Interviewer: The site on this bacterial HEPN domain-containing protein is mostly helical, with hydrophobic side chains lying among acidic and basic ones. How does an antibody Fv cover the greasy parts while accommodating the charges beside them?

The target sequence is: MYQDKLKLFENVENLAGKSWEHAVAIDVLNNTNIKDCSIHCFHYQQMLELFFKHLLETRSEFGSYGKTHKLQKLLEEVIANTPFKTNKSKYLMALQVITVCAEEYRYNFLIDCAGYKQSVEICDVLLDELLEFEGIGQNTLGTP

The starting Fv is: VH: QVQLQESGPGLVKPSQTLSLTCSFSGFSLTTEFLGIGWIRQPSGKGLEWLAYIKWDDIKGYNPSLKSRLTISKDTSKNQVSLKITSVTAADTAVYFCARIDNNSLAYWGQGTLVTVSS VL: DIQMTQSTSSLSASVGDRVTITCRASQRIRLFFAWYQQKPGKAVKLLIYYISNLQSGVPSRFSGSGSGTDYTLTISSLQQEDFATYFCQQSYSESWTFGQGTKLEIK

This is the structural model for those sequences.
């Protein structure tokens, strides 16, 4: 359950809380018979995008983030501007797949759902790293 | 049509530097998310990963060998080089290069034997 | 370093047999796991990536599975060309490691 993973963000009134709302949406979608993965990839992309932007807002020197929706770019910004450390090469392709899926879902239903689901499995590893970093970093979820 | 071929000196004396070249065709290392890795295998033994280099020049090294390894690429020549300094008999092995796809070693060269002997 | 253990160094089997090769990781590696085949005089061949994905050009009689720290390669009906050494590998950590190999021999 994604909402349980992000429980520290539950009902917080900031970007972390909005990320948690998308985690709830993913959990709801996982309990449906919807076969098209496009709406799932939108919520997954938003969950990660908002998590990255939350970290940039709360853990970087200037508290700012780029305007991009590209998850691979946001990960690079997080690594460059916060103490978060990871081997980004493990995740960049999967992040791009999810980004493209989320960008195309409104206009194109010919999405490779098997490739998307594999990319989610890869990015769940990154999500676990981000959650560990946030839980180790401090109690920032209640701070505006 | 993806092909990789290793080239090296065959015989190297102890304490010298071993230089290996991976020449490849059927792809370019300017293509996103691709990489080249180096692996070695002593006679009758298992596989040992040495290093990799990615399209964006990110490098990784086996920690037990890191101080002796240098990997580099020349994308205009479709080549990746590995240097191993201060070689000993323990560095005698068949050396392979391989293209990295999906965090895995997807296409391998045939390997080149390097013997370290005085 | 994450140790990858193939507890069986050699296996004997006949053409047509169902064969299972096992590998154990010393810690959780998630899906960052692959199987390779090596024959004398041939390039090493990727069989399976991300636990269960069959590499292009690999016959469908090969399959992979795994959960937790335990992984298996299965050959459903062994062919003459499948006699080889099989290596598992993790790519989870920054130090990629292989199992010691399992040699599959003619019985």
């Amino acid at each position: 359950m994604y909402q349980d993973k992000l429980k520290l963000f539950e009902n917080v009134e900031n970007l972390a809380g909005k990320s948690w709302e998308h985690a709830v949406a993913i959990d709801v979608l996982n309990n449906t018979n919807i076969k098209d993965c496009s709406i799932h990839c939108f919520h997954y992309q938003q969950m990660l995008e908002l998590f990255f932007k939350h970290l940039l807002e709360t853990r970087s020197e200037f508290g700012s983030y780029g305007k991009t929706h590209k998850l691979q770019k946001l990960l690079e910004e997080v690594i460059a501007n916060t103490p978060f450390k990871t081997n980004k090469s493990k995740y960049l392709m999967a992040l791009q797949v999810i980004t493209v899926c989320a960008e195309e879902y409104r206009y194109n239903f010919l999405i490779d759902c098997a490739g998307y689901k594999q990319s989610v499995e890869i990015c769940d590893v990154l999500l676990d790293e981000l959650l560990e970093f946030e839980g180790i970093g401090q109690n920032t979820l209640g701070t505006p | 049509q993806v092909q990789l071929q290793e080239s090296g000196p065959g015989l190297v004396k102890p304490s010298q530097t071993l230089s290996l070249t991976c020449s490849f065709s059927g792809f370019s290392l300017t293509t996103e998310f691709l990489g080249i890795g180096w692996i070695r295998q002593p006679s009758g033994k298992g596989l040992e990963w040495l290093a990799y280099i990615k399209w964006d020049d990110i490098k990784g090294y086996n920690p037990s060998l890191k101080s002796r390894l240098t990997i580099s690429k020349d994308t205009s020549k479709n080549q990746v080089s590995l240097k191993i300094t201060s070689v000993t008999a323990a560095d005698t092995a068949v050396y392979f290069c391989a293209r990295i796809d999906n965090n895995s070693l997807a296409y391998w060269g045939q390997g080149t034997l390097v013997t370290v002997s005085s | 370093d994450i140790q990858m253990t193939q507890s069986t160094s050699s296996l004997s089997a006949s053409v047509g047999d169902r064969v299972t090769i096992t590998c154990r990781a010393s810690q959780r590696i998630r899906l960052f796991f692959a199987w390779y085949q090596q024959k004398p005089g041939k390039a090493v061949k990727l069989l399976i990536y991300y636990i269960s994905n069959l590499q292009s050009g690999v016959p469908s009689r090969f399959s992979g599975s795994g959960s937790g720290t335990d992984y298996t390669l299965t050959i459903s009906s062994l062919q003459q060309e499948d006699f080889a050494t099989y290596f598992c590998q993790q790519s989870y950590s920054e130090s990629w490691t292989f199992g010691q190999g399992t040699k599959l021999e003619i019985k």

Designer: Every structure and binding outcome here is predicted, and none is measured. Numbering runs sequentially along each chain, without an antibody scheme. At the start, VH faces the target from Asn87 to Gln96, VL covers the helix from Gln118 to Asp128, and both reach target Lys90.

Interviewer: What happens with VL p.Ser52Lys, in CDR-L2?

Designer: It is a predicted gain. The serine has no consistent contact with the target, whereas the longer, positive lysine forms a salt bridge with target Glu121. VH Lys54 also picks up a hydrogen bond to target Ser89. The new charge pair is the likeliest reason for the gain, and this mutant becomes the working design.

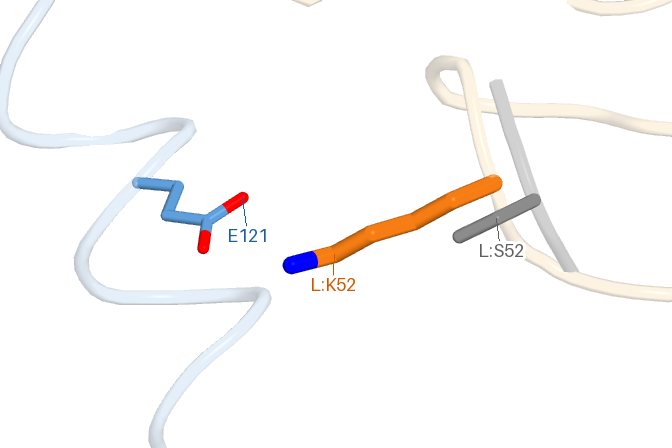
VL p.Ser52Lys is shown with the old side chain in gray, the new one in orange and target Glu121 in blue. In every panel, a dashed line is a polar contact in that particular model; the text goes by what most predictions agree on, which may be fewer bonds.

Interviewer: And VH p.Asp56Asn, in CDR-H2?

Designer: That is predicted to be strongly deleterious, so aspartate stays. The aspartate grazes target Lys88, while the asparagine grazes target Leu92. Such faint contacts hardly explain so large an effect, though losing a negative charge near the lysine may contribute.

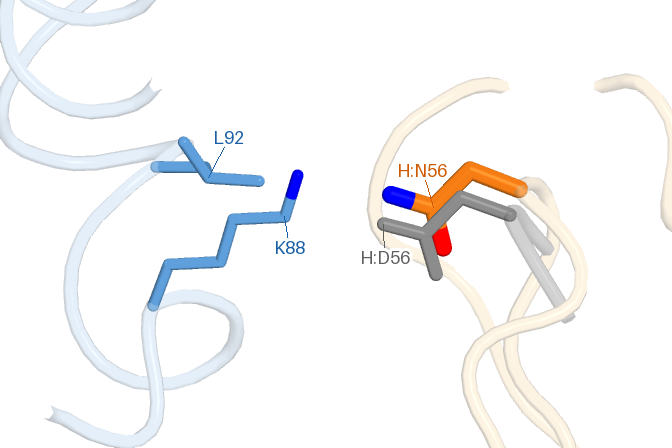
VH p.Asp56Asn is shown with target Lys88 and Leu92.

Interviewer: How does VL p.Tyr50Ala, in CDR-L2, fare?

Designer: This mutant is expected to be a much weaker binder than the working design. The tyrosine rests against target Gln118 and Ile122, and with alanine the Fv cannot be placed reliably on the target. Presumably a methyl group cannot replace the broad surface of the ring.

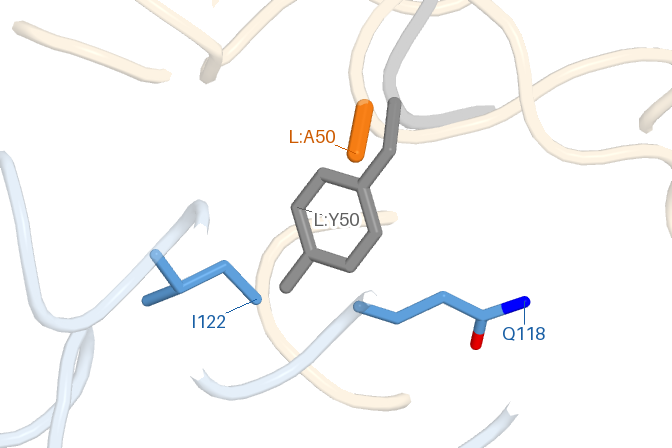
VL p.Tyr50Ala appears beside target Gln118 and Ile122.

Interviewer: What about VL p.Arg30Ala, in CDR-L1?

Designer: It is a large predicted loss. The arginine lies against target Val125 and forms a salt bridge with target Asp128, although it also sits near the like charge of target Lys5. The alanine mutant yields no trustworthy arrangement of the complex. I infer that the packing and salt bridge outweigh any repulsion.

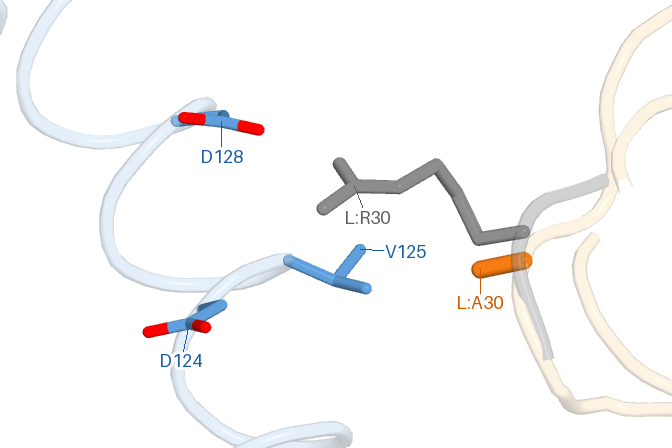
VL p.Arg30Ala is drawn with target Asp124, Val125 and Asp128.

Interviewer: Next door, what does VL p.Leu31Lys do?

Designer: It is predicted to be severely damaging. Leucine sits against target Glu121 and Ile122, and with lysine the binding geometry becomes uncertain. A nearby glutamate does not guarantee a useful salt bridge. This position probably needs a hydrophobic group against the isoleucine and the glutamate's carbon stem.

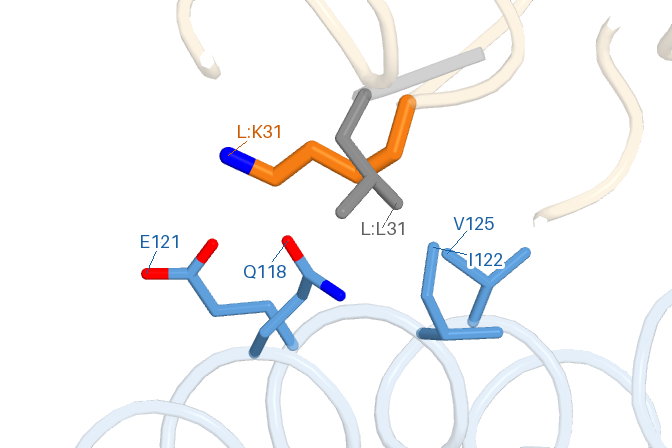
VL p.Leu31Lys is shown among target Gln118, Glu121, Ile122 and Val125.

Interviewer: In CDR-H3, what comes of VH p.Asn102Val?

Designer: A predicted loss. Asparagine only brushes target Met93, and valine makes fuller contact with it, but neighboring VH Asn103 loses its hydrogen bond to the backbone of target Lys90. The branched valine may shift the loop, costing more than the added packing returns. The working design keeps asparagine.

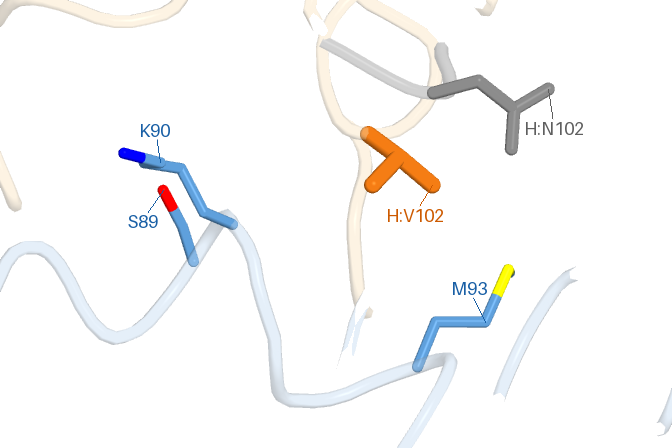
VH p.Asn102Val is shown with target Ser89, Lys90 and Met93, with the old binder superimposed on the new pose.

Interviewer: Back in CDR-H2, how about VH p.Asp56Tyr?

Designer: The mutant is expected to be a weaker binder. Tyrosine trades the aspartate's glancing contact with target Lys88 for packing against target Leu92, and VH Lys54 settles against target Ser89. Both tyrosine and asparagine remove the negative charge, which suggests that it matters more here than added contact.

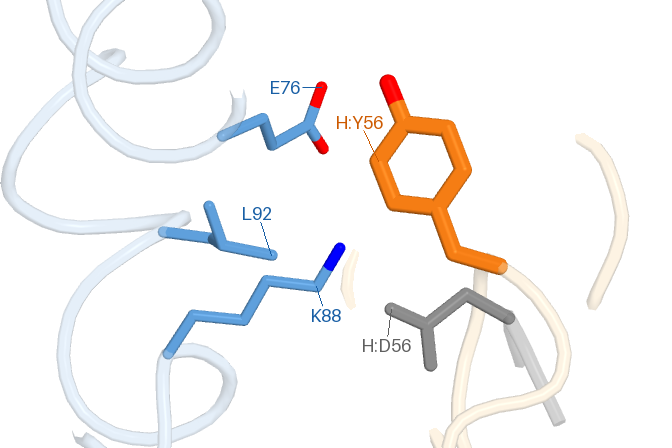
VH p.Asp56Tyr appears with target Glu76, Lys88 and Leu92.

Interviewer: What is the call on VL p.Tyr92Lys, in CDR-L3?

Designer: It is predicted to be highly deleterious. The tyrosine hydrogen-bonds to target Lys90 through its own backbone, and the mutant gives no dependable model of the complex. Lysine has the same backbone atoms, so that bond alone does not explain the result. Perhaps the new charge repels target Lys90, or the ring helps shape the loop.

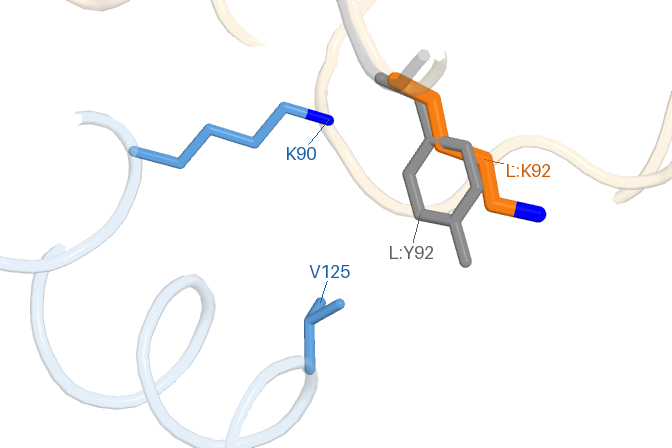
VL p.Tyr92Lys is drawn with target Lys90 and Val125.

Interviewer: And VL p.Leu31Ile, in CDR-L1?

Designer: That change is predicted to be beneficial. Isoleucine meets target Glu121 and Ile122 just as leucine does, and adjacent VL Phe32 recovers a contact with target Ile122 seen in the starting complex. Unlike lysine, isoleucine keeps the position hydrophobic, and branching closer to the backbone may help seat its neighbor. It joins VL Lys52 in the working design.

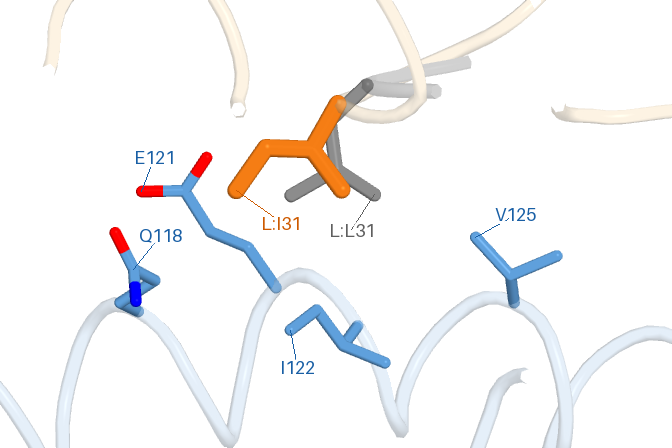
VL p.Leu31Ile is shown among target Gln118, Glu121, Ile122 and Val125.

Interviewer: What follows from VH p.Ile58Asp, in CDR-H2?

Designer: It is predicted to be advantageous. Isoleucine presses against target Lys88, whereas aspartate only skims target Lys88 and Ser89, so direct contact does not account for the gain. A negative side chain may suit the lysine's surroundings, since charges attract without touching. The working design now carries VH Asp58 along with VL Ile31 and Lys52.

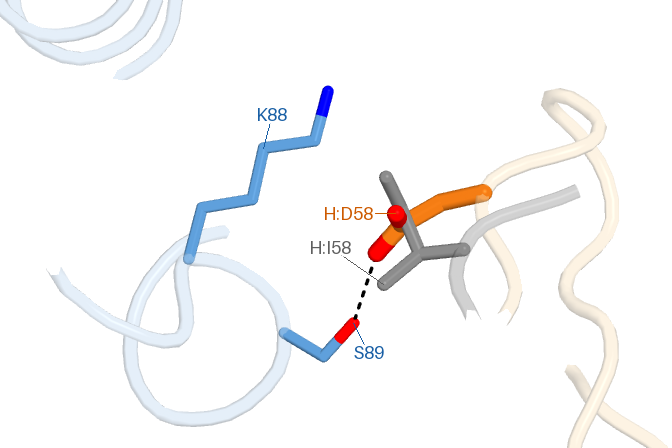
VH p.Ile58Asp appears beside target Lys88 and Ser89.

Interviewer: On that background, how does VL p.Arg30Glu do?

Designer: The predicted loss is large. Glutamate still lies against target Val125, but the arginine's salt bridge to target Asp128 is gone, and a negative side chain now faces an acidic stretch of helix. Together with the alanine mutant, this suggests that the positive charge matters and packing alone is insufficient.

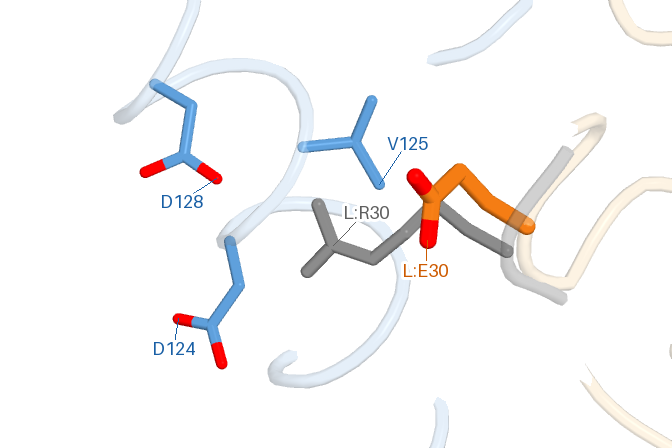
VL p.Arg30Glu is drawn with target Asp124, Val125 and Asp128.

Interviewer: What about VH p.Asp101Glu, in CDR-H3?

Designer: It is predicted to be neutral. Neither side chain holds a contact with the target, and the change preserves the charge while adding only a methylene group. The working design keeps aspartate.

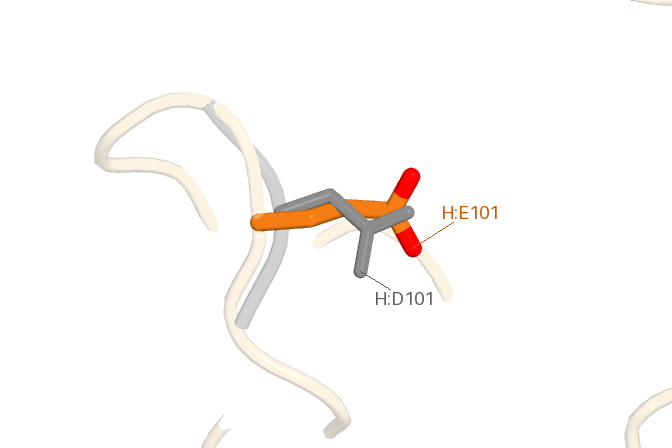
VH p.Asp101Glu is shown with no target residue close enough to draw.

Interviewer: And VH p.Ser104Ala, in the same loop?

Designer: That is predicted to be tolerated, with essentially no difference. Neither serine nor alanine engages the target steadily, so the hydroxyl seems to contribute little at the interface. The change is not carried forward.

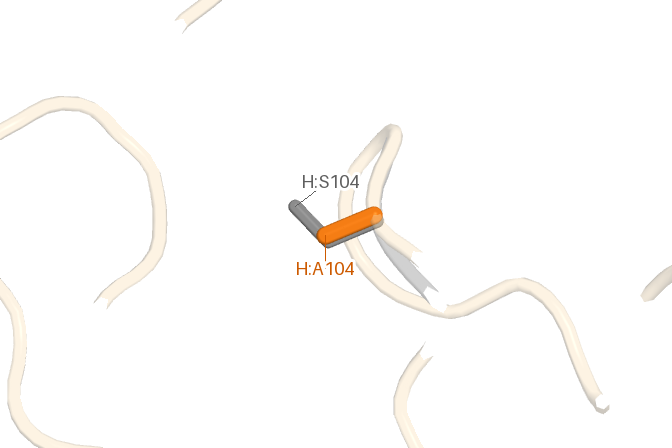
VH p.Ser104Ala appears with no target residue near enough to include.

Interviewer: How does VL p.Ser91Gln, in CDR-L3, compare?

Designer: There is no appreciable predicted gain or loss. Both residues make only marginal contact with target Lys90. Elsewhere, VH Tyr52 gains hydrogen bonds to target Asn87 and Ser89, but extra bonds in a model need not mean a better design. Serine stays.

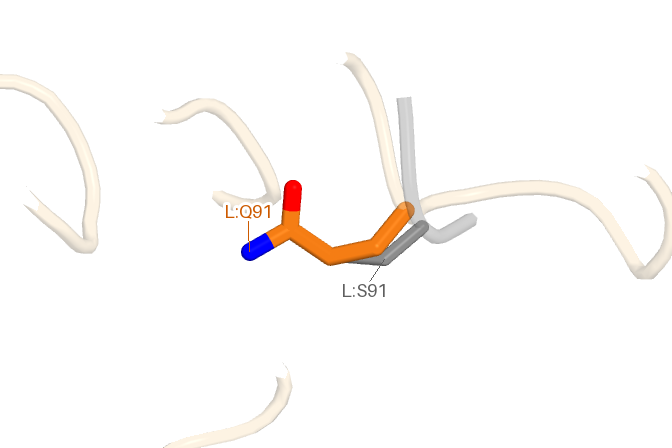
VL p.Ser91Gln is shown without target residues, as none is close enough to draw.

Interviewer: What does VL p.Phe32Tyr do in CDR-L1?

Designer: This mutant is expected to be a far weaker binder. Both rings nestle against target Lys90, Ile122 and Val125, and tyrosine adds a hydrogen bond to the backbone of target Ile122, so the contacts do not explain the loss. One possibility is that stripping water from the hydroxyl and fitting it against the helix costs more than the bond repays. Phenylalanine stays.

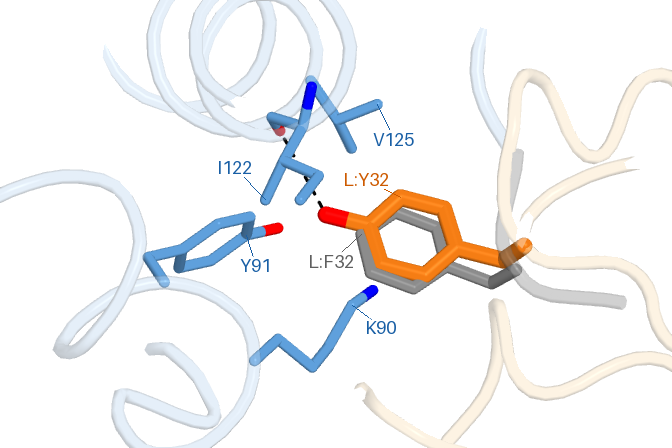
VL p.Phe32Tyr is drawn with target Lys90, Tyr91, Ile122 and Val125.

Interviewer: Which design comes out best overall?

Designer: The one combining VH p.Ile58Asp with VL p.Leu31Ile/p.Ser52Lys. It is expected to be a much stronger binder than the starting Fv, and its interface is modelled with confidence.

Its sequence is: VH: QVQLQESGPGLVKPSQTLSLTCSFSGFSLTTEFLGIGWIRQPSGKGLEWLAYIKWDDDKGYNPSLKSRLTISKDTSKNQVSLKITSVTAADTAVYFCARIDNNSLAYWGQGTLVTVSS VL: DIQMTQSTSSLSASVGDRVTITCRASQRIRIFFAWYQQKPGKAVKLLIYYIKNLQSGVPSRFSGSGSGTDYTLTISSLQQEDFATYFCQQSYSESWTFGQGTKLEIK

In this complex, VH Asp56 forms a salt bridge with target Lys88 despite lying near target Glu76, which fits the predicted losses on replacing it. The earlier bridge from VL Lys52 to target Glu121 is not among the steady contacts, so that explanation remains tentative.

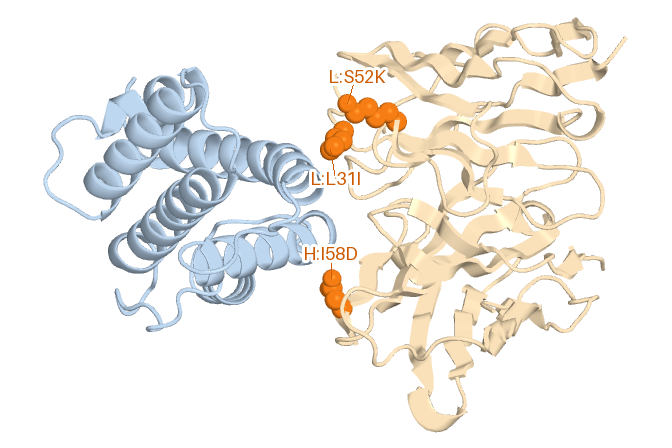
The whole final complex is shown with the target in pale blue, the binder in pale orange and the side chains that differ from the start as orange spheres.

Interviewer: So what does this target want from a binder?

Designer: The predictions favor hydrophobic cover over target Ile122 and Val125, with matching charges around it. On VL, that means isoleucine at 31, phenylalanine at 32 and the tyrosine ring at 50, with Arg30 reaching target Asp128 and a lysine at 52 near target Glu121. VL Asn53 adds a hydrogen bond to target Gln118.

On VH, Phe33 and Trp55 cover the patch around target Leu92, though no mutant tests them, and aspartates are favored at 56 and 58, near target Lys88. VH Asn103 and the backbone of VL Tyr92 hold target Lys90 through hydrogen bonds.

The predictions disfavor removing the charge at VH 56, removing or reversing it at VL 30, cutting VL Tyr50 down to alanine, and placing lysine at VL 31 or 92. They also disfavor valine at VH 102 and tyrosine at VL 32, where an added contact appears to cost more than it brings.